Walk-through of a nanobody against ribonuclease VapC, one variant at a time

The target is ribonuclease VapC, from Bacteria.

Target sequence, numbered from the first residue shown: MVFVDTSALYALLDRDDAHHQEAAQAFVDLLRRRVRLHTHAYVVVESFALVQRRLGMEAARVLAHDLLGVVRVAPVDEGLHQAALTATLASGRRDVSLVDWTSFLFMRDRKIEKAFAYDAHFWEQGFKPVQENHG

Starting nanobody, numbered straight along the chain in the same way: EVQLLESGGGLVQPGGSLRLSCAASGRIISNNNLAWFRQAPGKERELVSEITKRGKIDYADSVKGRFTISRDNSKNTLYLQMNSLKPEDTAVYYCNAFKQSSSELEFYWGQGTLVTVSS

Here is the predicted structure of the unmutated complex.
Amino acid sequence: MVFVDTSALYALLDRDDAHHQEAAQAFVDLLRRRVRLHTHAYVVVESFALVQRRLGMEAARVLAHDLLGVVRVAPVDEGLHQAALTATLASGRRDVSLVDWTSFLFMRDRKIEKAFAYDAHFWEQGFKPVQENHG
Amino acid sequence: EVQLLESGGGLVQPGGSLRLSCAASGRIISNNNLAWFRQAPGKERELVSEITKRGKIDYADSVKGRFTISRDNSKNTLYLQMNSLKPEDTAVYYCNAFKQSSSELEFYWGQGTLVTVSS
């Protein structure tokens, strides 16, 4: 089971992203290995906002139909929301968003150890990158 | 623009057969890795079978020996022959084409065709 972050979804859609080639390879490998891909509703909202603004509606359709079609999206219930909000405010860090804290708590609650992400905050929290099949 | 259009779904009794077709625009069938995915109610979409650009074929364990993927480049069509159908095969089946290059991923879905296996 792998958690999918906004940074990976964005890298897949933006050909100019520094991680685009790496993300494309990782995504295909995850699908071929039949790895279960999970995320939550706040990542979806964040991803659409970013993609619509930076890449336009054609890319937003690809996100909705082509990428999120193979990702299970969980709701963010009140308990998770309040815990993530508390963590965000208690940390005091501008660079770690509410969405990031929601993701970290989501992963811990579900015992998900690996993230498909290009955001170092996941590694700082002790999560592992997806295993690559290329060098 | 790319179009993938599935057909051939329907209601069938257990033990029956169906042949799914996916008609593609352009040269999609000859130039891409091709796959069938399915999504049962309440479940994530799963890879059923792939045929790579180079012709390597893979099946999910649950369908090996019963399903056959094939393509016809001259008709620009991907097929899935489904034999010995079981209630567990009930799902929306999606045609997929993808091409990965050093600079981009192209990844396309059809709209899906419903297969219902029940008495």
């Amino acid at each position: 089971m792998v958690f999918v972050d906004t940074s990976a979804l964005y890298a897949l859609l933006d050909r100019d992203d520094a991680h685009h080639q790496e993300a494309a390879q990782a995504f295909v490998d995850l699908l071929r290995r039949r790895v279960r891909l999970h995320t939550h509703a706040y990542v979806v909202v964040e991803s659409f906002a970013l993609v619509q603004r930076r890449l336009g509606m054609e890319a937003a359709r690809v996100l909705a139909h082509d990428l999120l079609g193979v990702v299970r999206v969980a709701p963010v219930d009140e308990g998770l929301h309040q815990a993530a909000l508390t963590a965000t405010l208690a940390s005091g860090r501008r660079d770690v968003s509410l969405v990031d804290w929601t993701s970290f708590l989501f992963m811990r609650d579900r015992k998900i150890e690996k993230a498909f992400a290009y955001d170092a905050h996941f590694w700082e929290q002790g999560f592992k990158p997806v295993q690559e099949n290329h060098g | 623009e790319v179009q993938l259009l599935e057909s051939g779904g329907g209601l069938v009794q257990p033990g029956g057969s169906l042949r799914l077709s996916c008609a593609a625009s352009g040269r999609i069938i000859s130039n891409n890795n091709l796959a069938w995915f399915r999504q049962a109610p309440g479940k994530e979409r799963e890879l059923v079978s792939e045929i790579t650009k180079r012709g390597k074929i893979d099946y999910a364990d649950s369908v090996k020996g019963r399903f056959t993927i094939s393509r016809d480049n001259s008709k620009n069509t991907l097929y899935l022959q489904m034999n010995s159908l079981k209630p567990e095969d009930t799902a929306v089946y999606y045609c997929n084409a993808f091409k990965q290059s050093s600079s981009e991923l192209e990844f396309y879905w059809g709209q899906g065709t419903l297969v219902t296996v029940s008495s």

All structures and all binding outcomes described here were computed; none was measured in a laboratory.

1. The first variant carried Y59K, an edit at the end of CDR2. In the starting design, Y59 made only slight contact with the target's R34, an arginine in a loop. Next to it in the binder, D58 formed a salt bridge with that same arginine. Lysine exchanges an aromatic ring for a flexible chain with a positive charge. Flag on Y59K: large predicted loss of affinity. The model no longer placed the binder on the target with any confidence, so there were no new contacts to read. A likely reason is charge: the edit put a positive group close to a positive target residue. The starting design remained the best design so far.

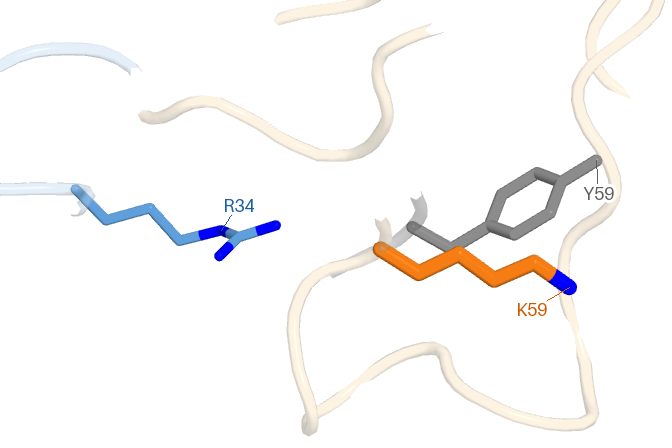
Close-up of Y59K near the target's R34, with the old side chain in gray, the new one in orange and the target's residue in blue. Here and below, any dashes link polar atoms that lie close in one sampled model; the text goes by what most predictions agree on, which may be fewer bonds.

2. The next variant carried F98W, at the start of CDR3. F98 packed against the target's V28 and R32, two neighbors on a helix. Tryptophan is also aromatic, but larger. It was F98W that was being evaluated, and the resulting binder was predicted to be about as tight as the best design so far. W98 packed against the same two residues, V28 and R32. Probably either flat aromatic side chain can cover the valine and lie against the arginine. The edit was not carried forward, and F98 stayed.

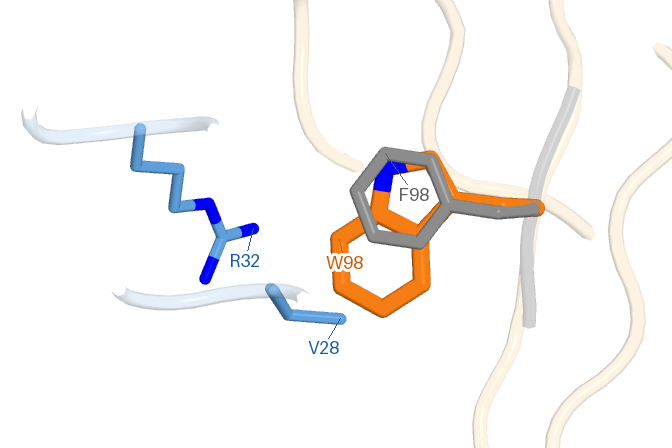
Close-up of F98W with the target's V28 and R32.

3. This variant carried S102A, in the middle of CDR3. S102 only grazed the target's Q21, a polar helix residue. Alanine removes the hydroxyl group and leaves a small, apolar side chain. Predicted binding to the target, given S102A, stayed about level. In the new model, the backbone of A102 formed a hydrogen bond to Q21. That bond does not need a side chain, and the serine hydroxyl had no clear role to lose, which may be why the edit made little difference. S102 was kept.

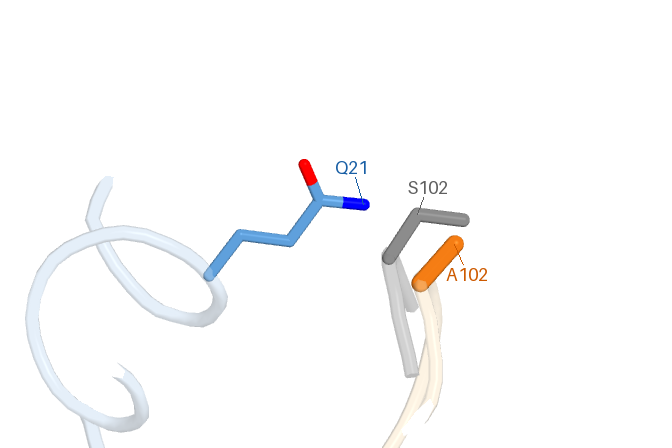
Close-up of S102A with the target's Q21.

4. Three CDR3 edits came together here: S103G, L105V and Y108W. The backbone of S103 made a hydrogen bond to the target's H20, L105 packed against A24, and Y108 had no steady contact with the target. Note: the combination S103G, L105V and Y108W was expected to weaken the complex with the target severely. No reliable placement of the binder came out of the model. Valine is shorter than leucine, glycine loosens a loop and tryptophan adds bulk, but this variant cannot show which of these mattered. All three edits were dropped.

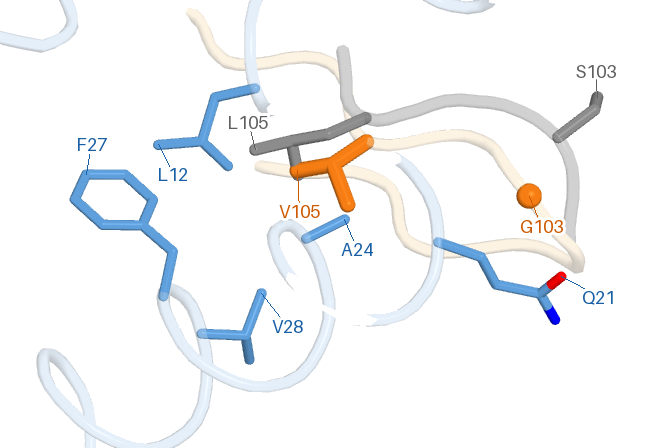
Close-up of L105V and S103G with the target's L12, Q21, A24, F27 and V28.

5. Position 105 was edited again, this time alone, with L105F. The old leucine packed against A24, a small residue on a target helix. Phenylalanine is also apolar, but larger and aromatic. Benchmarked against the best design so far, the L105F variant ranked higher for predicted binding. F105 packed against L12 and F27 as well as A24, while elsewhere the binder's E44 lost its salt bridge with the target's R72. The likely reason for the gain is greater apolar contact, enough to outweigh that loss. L105F was carried forward, making this variant the best design so far.

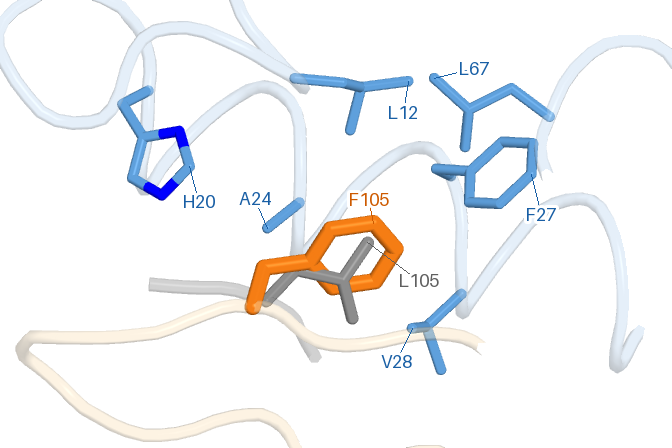
Close-up of L105F with the target's L12, H20, A24, F27, V28 and L67.

6. The next edit was F107W, near the end of CDR3. F107 packed against the target's F27, L31 and D66. Tryptophan keeps the aromatic character but needs more room. Summary line: F107W and predicted binding to the target. Direction: downward, and steeply. W107 kept F27, picked up L67, and lost L31 and D66. The binder's R45 gained contacts with H65, G69 and V70, but G42 lost its hydrogen bond to R72, E44 its packing on R36, and F105 its packing on L12. The larger ring system probably did not fit the space that phenylalanine had filled, so the surrounding contacts shifted. F107 stayed.

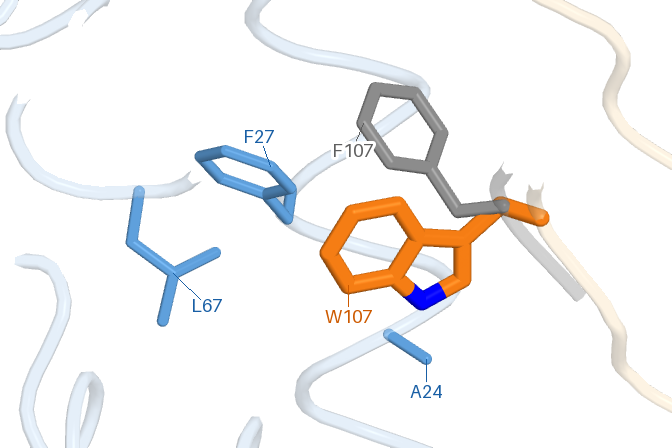
Close-up of F107W with the target's A24, F27 and L67, the old binder laid onto the new pose.

7. This variant carried S103Q. In the best design so far, S103 sat at the edge of the interface, in slight contact with the target's R15 and Q21. Glutamine is longer but still polar and uncharged. Flag on S103Q: probably close to a no-op for predicted affinity. Q103 made only slight contact with Q21. The longer side chain found no firm partner, which fits a result that hardly moved. S103 was retained.

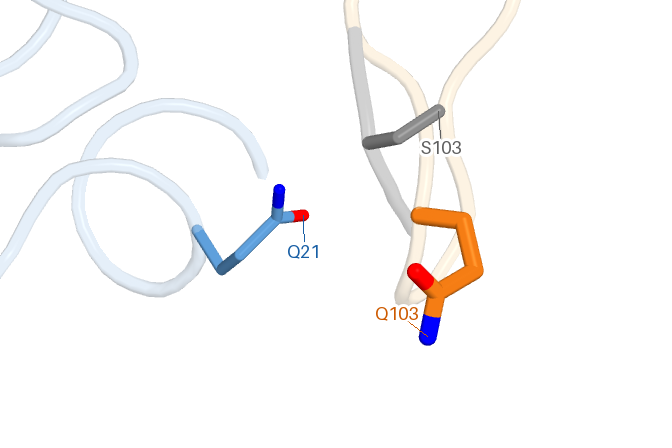
Close-up of S103Q with the target's Q21.

8. Three edits were combined in this variant: E104S, F107W and Y108G. E104 lightly touched the target's R15, F107 packed against F27, L31 and D66, and Y108 just reached D66. It was the set E104S, F107W and Y108G that was being evaluated, and the resulting binder was predicted to be far looser than the best design so far. The model could not settle on a placement. F107W had already ranked far lower by itself, so it may well have contributed here, but the shares of E104S and Y108G remain unknown. None of the three was kept.

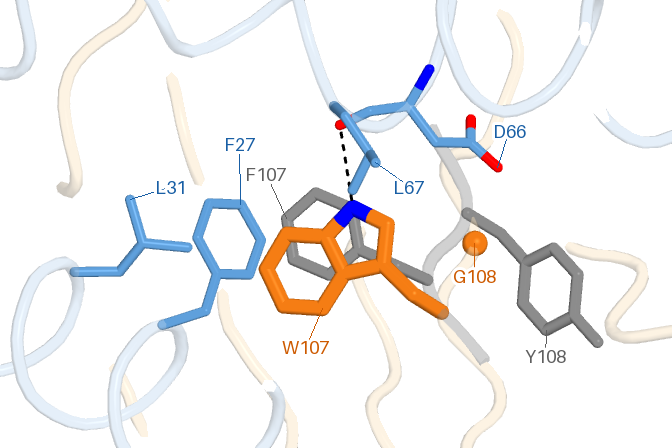
Close-up of F107W and Y108G with the target's F27, L31, D66 and L67.

9. Q100L changed a polar residue in the first half of CDR3. Q100 packed against the target's A24, Q25 and V28, along one helix. Leucine is similar in size but has no amide group. Predicted binding to the target, given Q100L, rose. L100 packed against the same three residues, and the binder's R45 gained packing on V70. With its own contacts unchanged, the likely advantage is that an apolar side chain suits A24 and V28 better than a polar one. Q100L joined L105F in the best design so far.

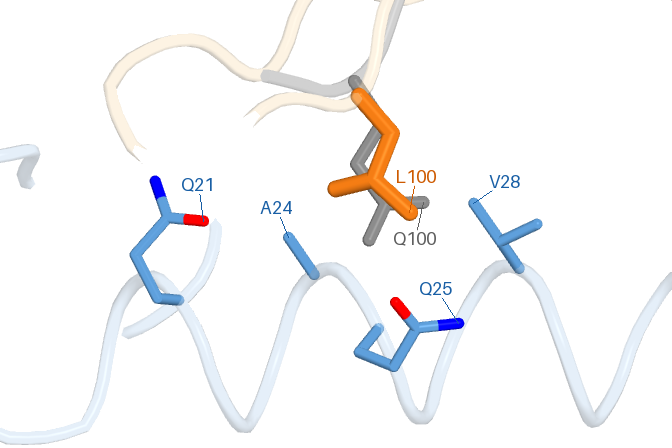
Close-up of Q100L with the target's Q21, A24, Q25 and V28.

10. Position 59 came up again with Y59G. As before, Y59 made slight contact with the target's R34, beside the salt bridge from D58. Glycine has no side chain and makes the backbone more flexible. Note: Y59G was expected to weaken the complex with the target. G59 still brushed R34, but D58 lost its salt bridge with that arginine. The tyrosine may help to hold D58 in place, so its value could lie more in supporting a neighbor than in its own contact. Y59 stayed.

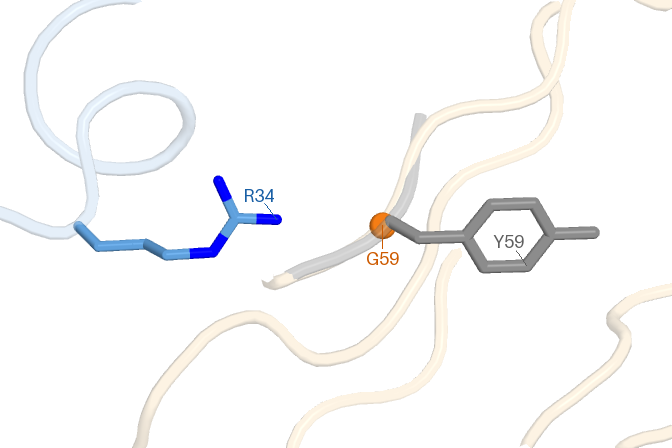
Close-up of Y59G with the target's R34.

11. F105L restored the starting residue at position 105, now alongside L100. F105 packed against the target's L12, H20, A24 and F27. Benchmarked against the best design so far, the F105L variant ranked lower for predicted binding. L105 kept only F27. The binder's S103 gained a backbone hydrogen bond to H20 and its E104 a salt bridge with R15, while its F37 lost packing on L31. The new polar contacts apparently did not make up for the apolar surface given up by the smaller side chain. F105 was kept.

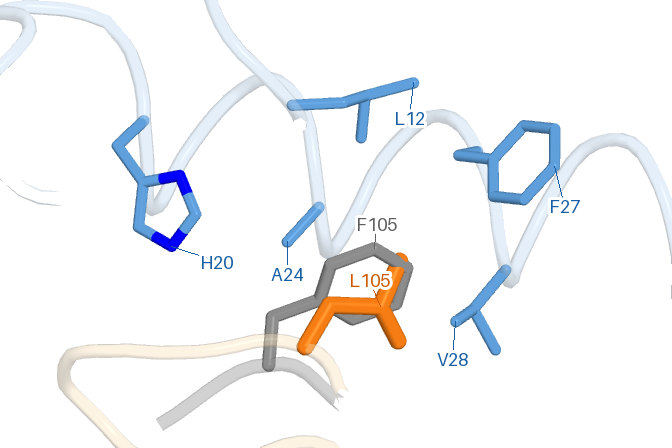
Close-up of F105L with the target's L12, H20, A24, F27 and V28.

12. The next edit, E50T, was in CDR2. E50 formed a salt bridge with the target's R32. Threonine is shorter and has no charge. Summary line: E50T and predicted binding to the target. Direction: downward, by a large margin. The model offered no dependable placement, so there were no replacement contacts to compare. The simplest explanation is that threonine cannot supply the negative charge that had paired with R32. E50 stayed.

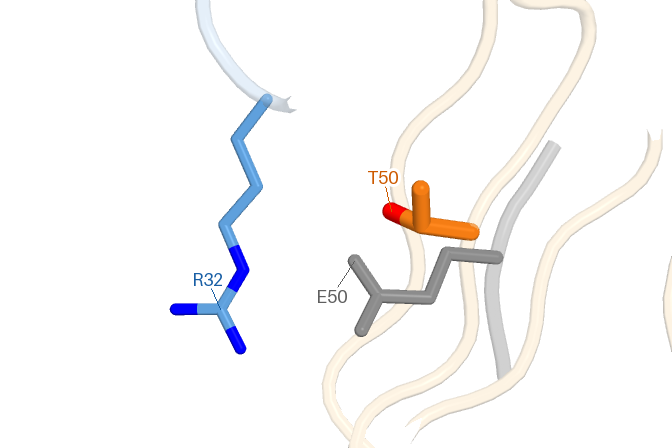
Close-up of E50T with the target's R32.

13. This variant combined I28T in CDR1 with F98W and E104G in CDR3. I28 had no steady contact with the target, F98 packed against V28 and R32, and E104 lightly touched Q21. Flag on I28T, F98W and E104G together: predicted affinity gain. T28 still had no steady contact, W98 packed against V28 and R32, and G104 brushed R15, H20 and Q21. F105 gained a backbone hydrogen bond to H20 and packing on V28, but lost its packing on H20. L100 lost V28, and S102 lost a backbone hydrogen bond to Q21. F98W had been about neutral alone in the starting design, and the contacts do not show which edit produced the gain. All three were carried forward into the best design so far.

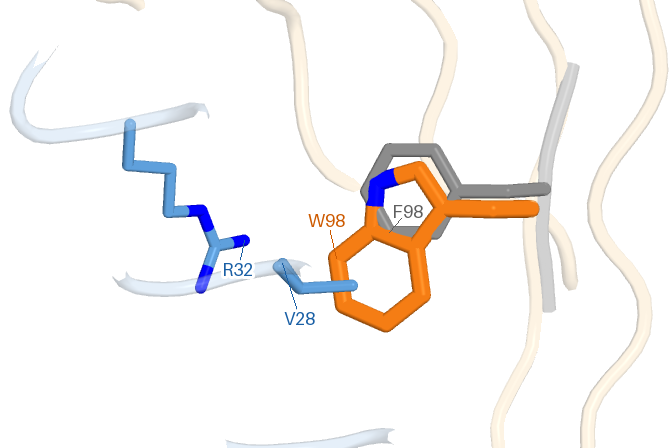
Close-up of F98W with the target's V28 and R32.

14. N33V was an edit in CDR1. N33 only just reached the target's R32. Valine replaces a polar side chain with an apolar one. It was N33V that was being evaluated, and the resulting binder was predicted to be about as tight as the best design so far. V33 made the same slight contact with R32. With so little interaction before or after, the change in polarity probably had little to act on. N33 was retained.

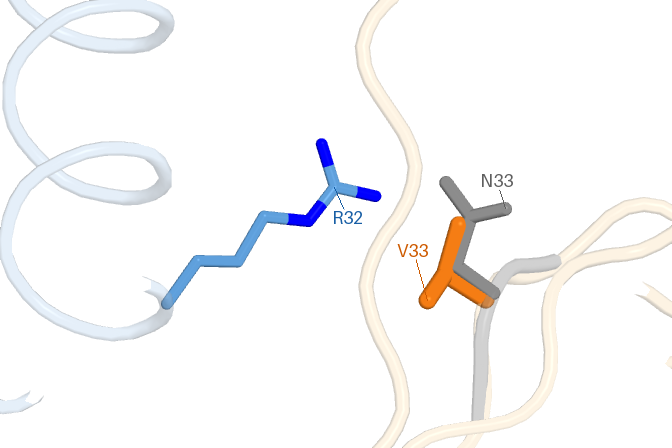
Close-up of N33V with the target's R32.

15. F105V returned to position 105. F105 now packed against the target's L12, A24, F27 and V28, and its backbone made a hydrogen bond to H20. Valine is apolar but much smaller. Predicted binding to the target, given F105V, dropped sharply. No confident placement was obtained, so the lost contacts cannot be listed one by one. Valine is probably too small to fill the space among these apolar residues. F105 stayed.

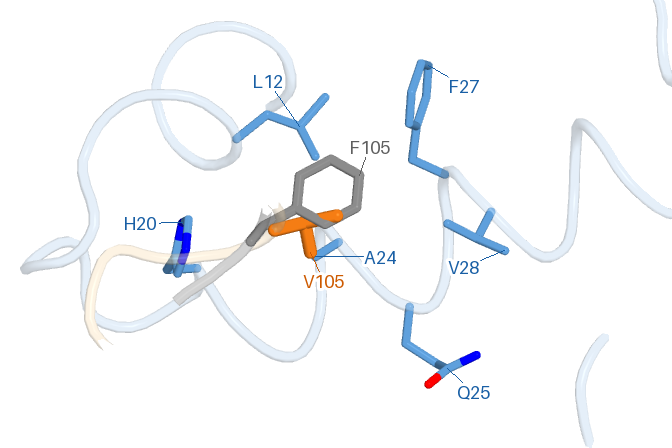
Close-up of F105V with the target's L12, H20, A24, Q25, F27 and V28, the variant laid onto the earlier design's pose.

16. F105Y tested the same position with a side chain of nearly the same shape. The old residue's contacts were those just described: L12, A24, F27 and V28, plus the backbone hydrogen bond to H20. Tyrosine keeps the ring and adds a hydroxyl group. Note: F105Y was expected to weaken the complex with the target greatly. Again the model gave no placement to rely on. The polar hydroxyl may be poorly tolerated in such apolar surroundings, though without a pose this remains a guess. F105 was kept.

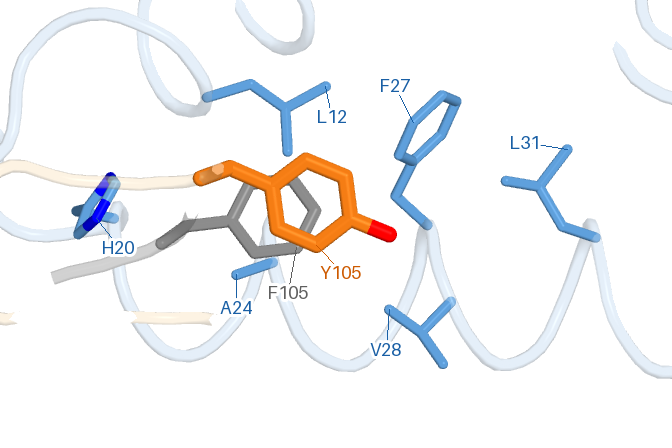
Close-up of F105Y with the target's L12, H20, A24, F27, V28 and L31.

17. W98R replaced the tryptophan that had entered with the three-edit variant. W98 packed against the target's V28 and R32. Arginine is long and positively charged. Benchmarked against the best design so far, the W98R variant ranked lower for predicted binding. R98 still packed against V28, but its charge lay close to that of R32, and the binder's K56 also came near R32. Repulsion between like charges, together with the loss of the aromatic surface, probably explains the drop. W98 stayed.

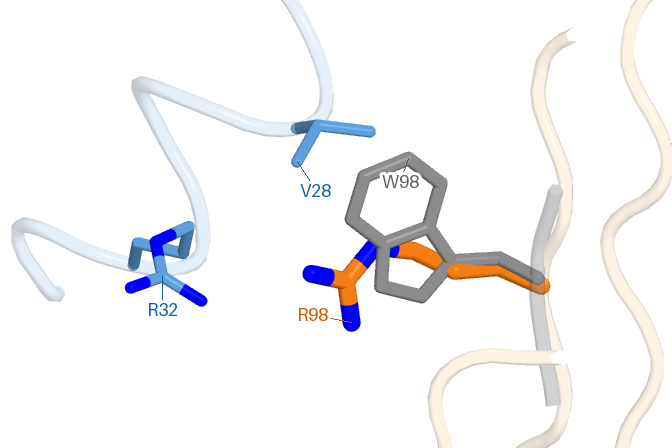
Close-up of W98R with the target's V28 and R32.

18. S103R placed a long, positively charged side chain at position 103. The backbone of S103 made a hydrogen bond to the target's R15. Summary line: S103R and predicted binding to the target. Direction: none to speak of. The backbone of R103 made the same hydrogen bond to R15. Because that contact does not depend on the side chain, the exchange may have cost little, even with an arginine nearby. S103 was kept.

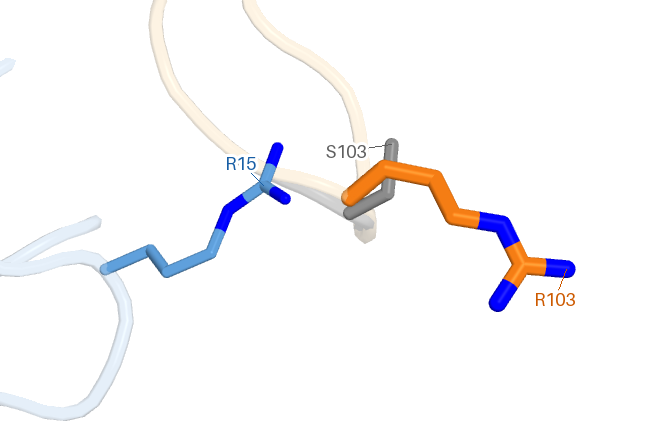
Close-up of S103R with the target's R15.

The overall best was therefore the variant that brought in I28T, F98W and E104G, on top of L105F and Q100L. It was predicted to bind far better than the starting design, with a confidently modelled interface.

Final design: EVQLLESGGGLVQPGGSLRLSCAASGRTISNNNLAWFRQAPGKERELVSEITKRGKIDYADSVKGRFTISRDNSKNTLYLQMNSLKPEDTAVYYCNAWKLSSSGFEFYWGQGTLVTVSS

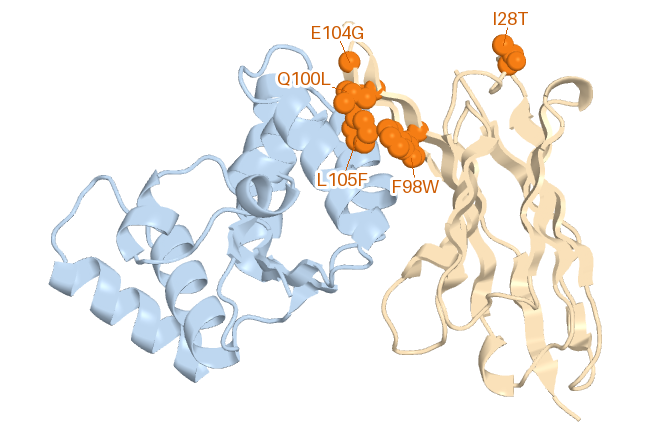
The whole final complex, with the target in pale blue, the binder in pale orange and the side chains that differ from the start as orange spheres.

What this target wants from a binder

The predictions favor an apolar CDR3 set against the helix residues L12, A24, F27, V28 and L31. Position 105 was the most closely tested: phenylalanine ranked above leucine, while valine and tyrosine both fell far behind. It calls for a large aromatic side chain without a hydroxyl group. Position 107 favored phenylalanine over the bulkier tryptophan, and position 100 favored leucine over glutamine.

Around this apolar center, the target presents arginines. E50 faces R32 and D58 faces R34, and both acids are worth keeping, although only E50 was itself replaced. Y59 also looks worth keeping, since both lysine and glycine ranked lower there. Position 98 favored an aromatic side chain, with phenylalanine and tryptophan about equal when exchanged alone. Positive charge near R32 or R34 is best avoided, as Y59K and W98R suggest, but this is no blanket rule: S103R, near R15, was about neutral.

Positions 33, 102 and 103 tolerated the single edits tried, so they offer freedom more than gains. The benefit of I28T, F98W and E104G belongs to the group until the edits are separated. In the framework, E44, R45, L47 and W109 also touch the target in the final model. None of them was varied, so keeping them is a cautious choice, not a tested lesson.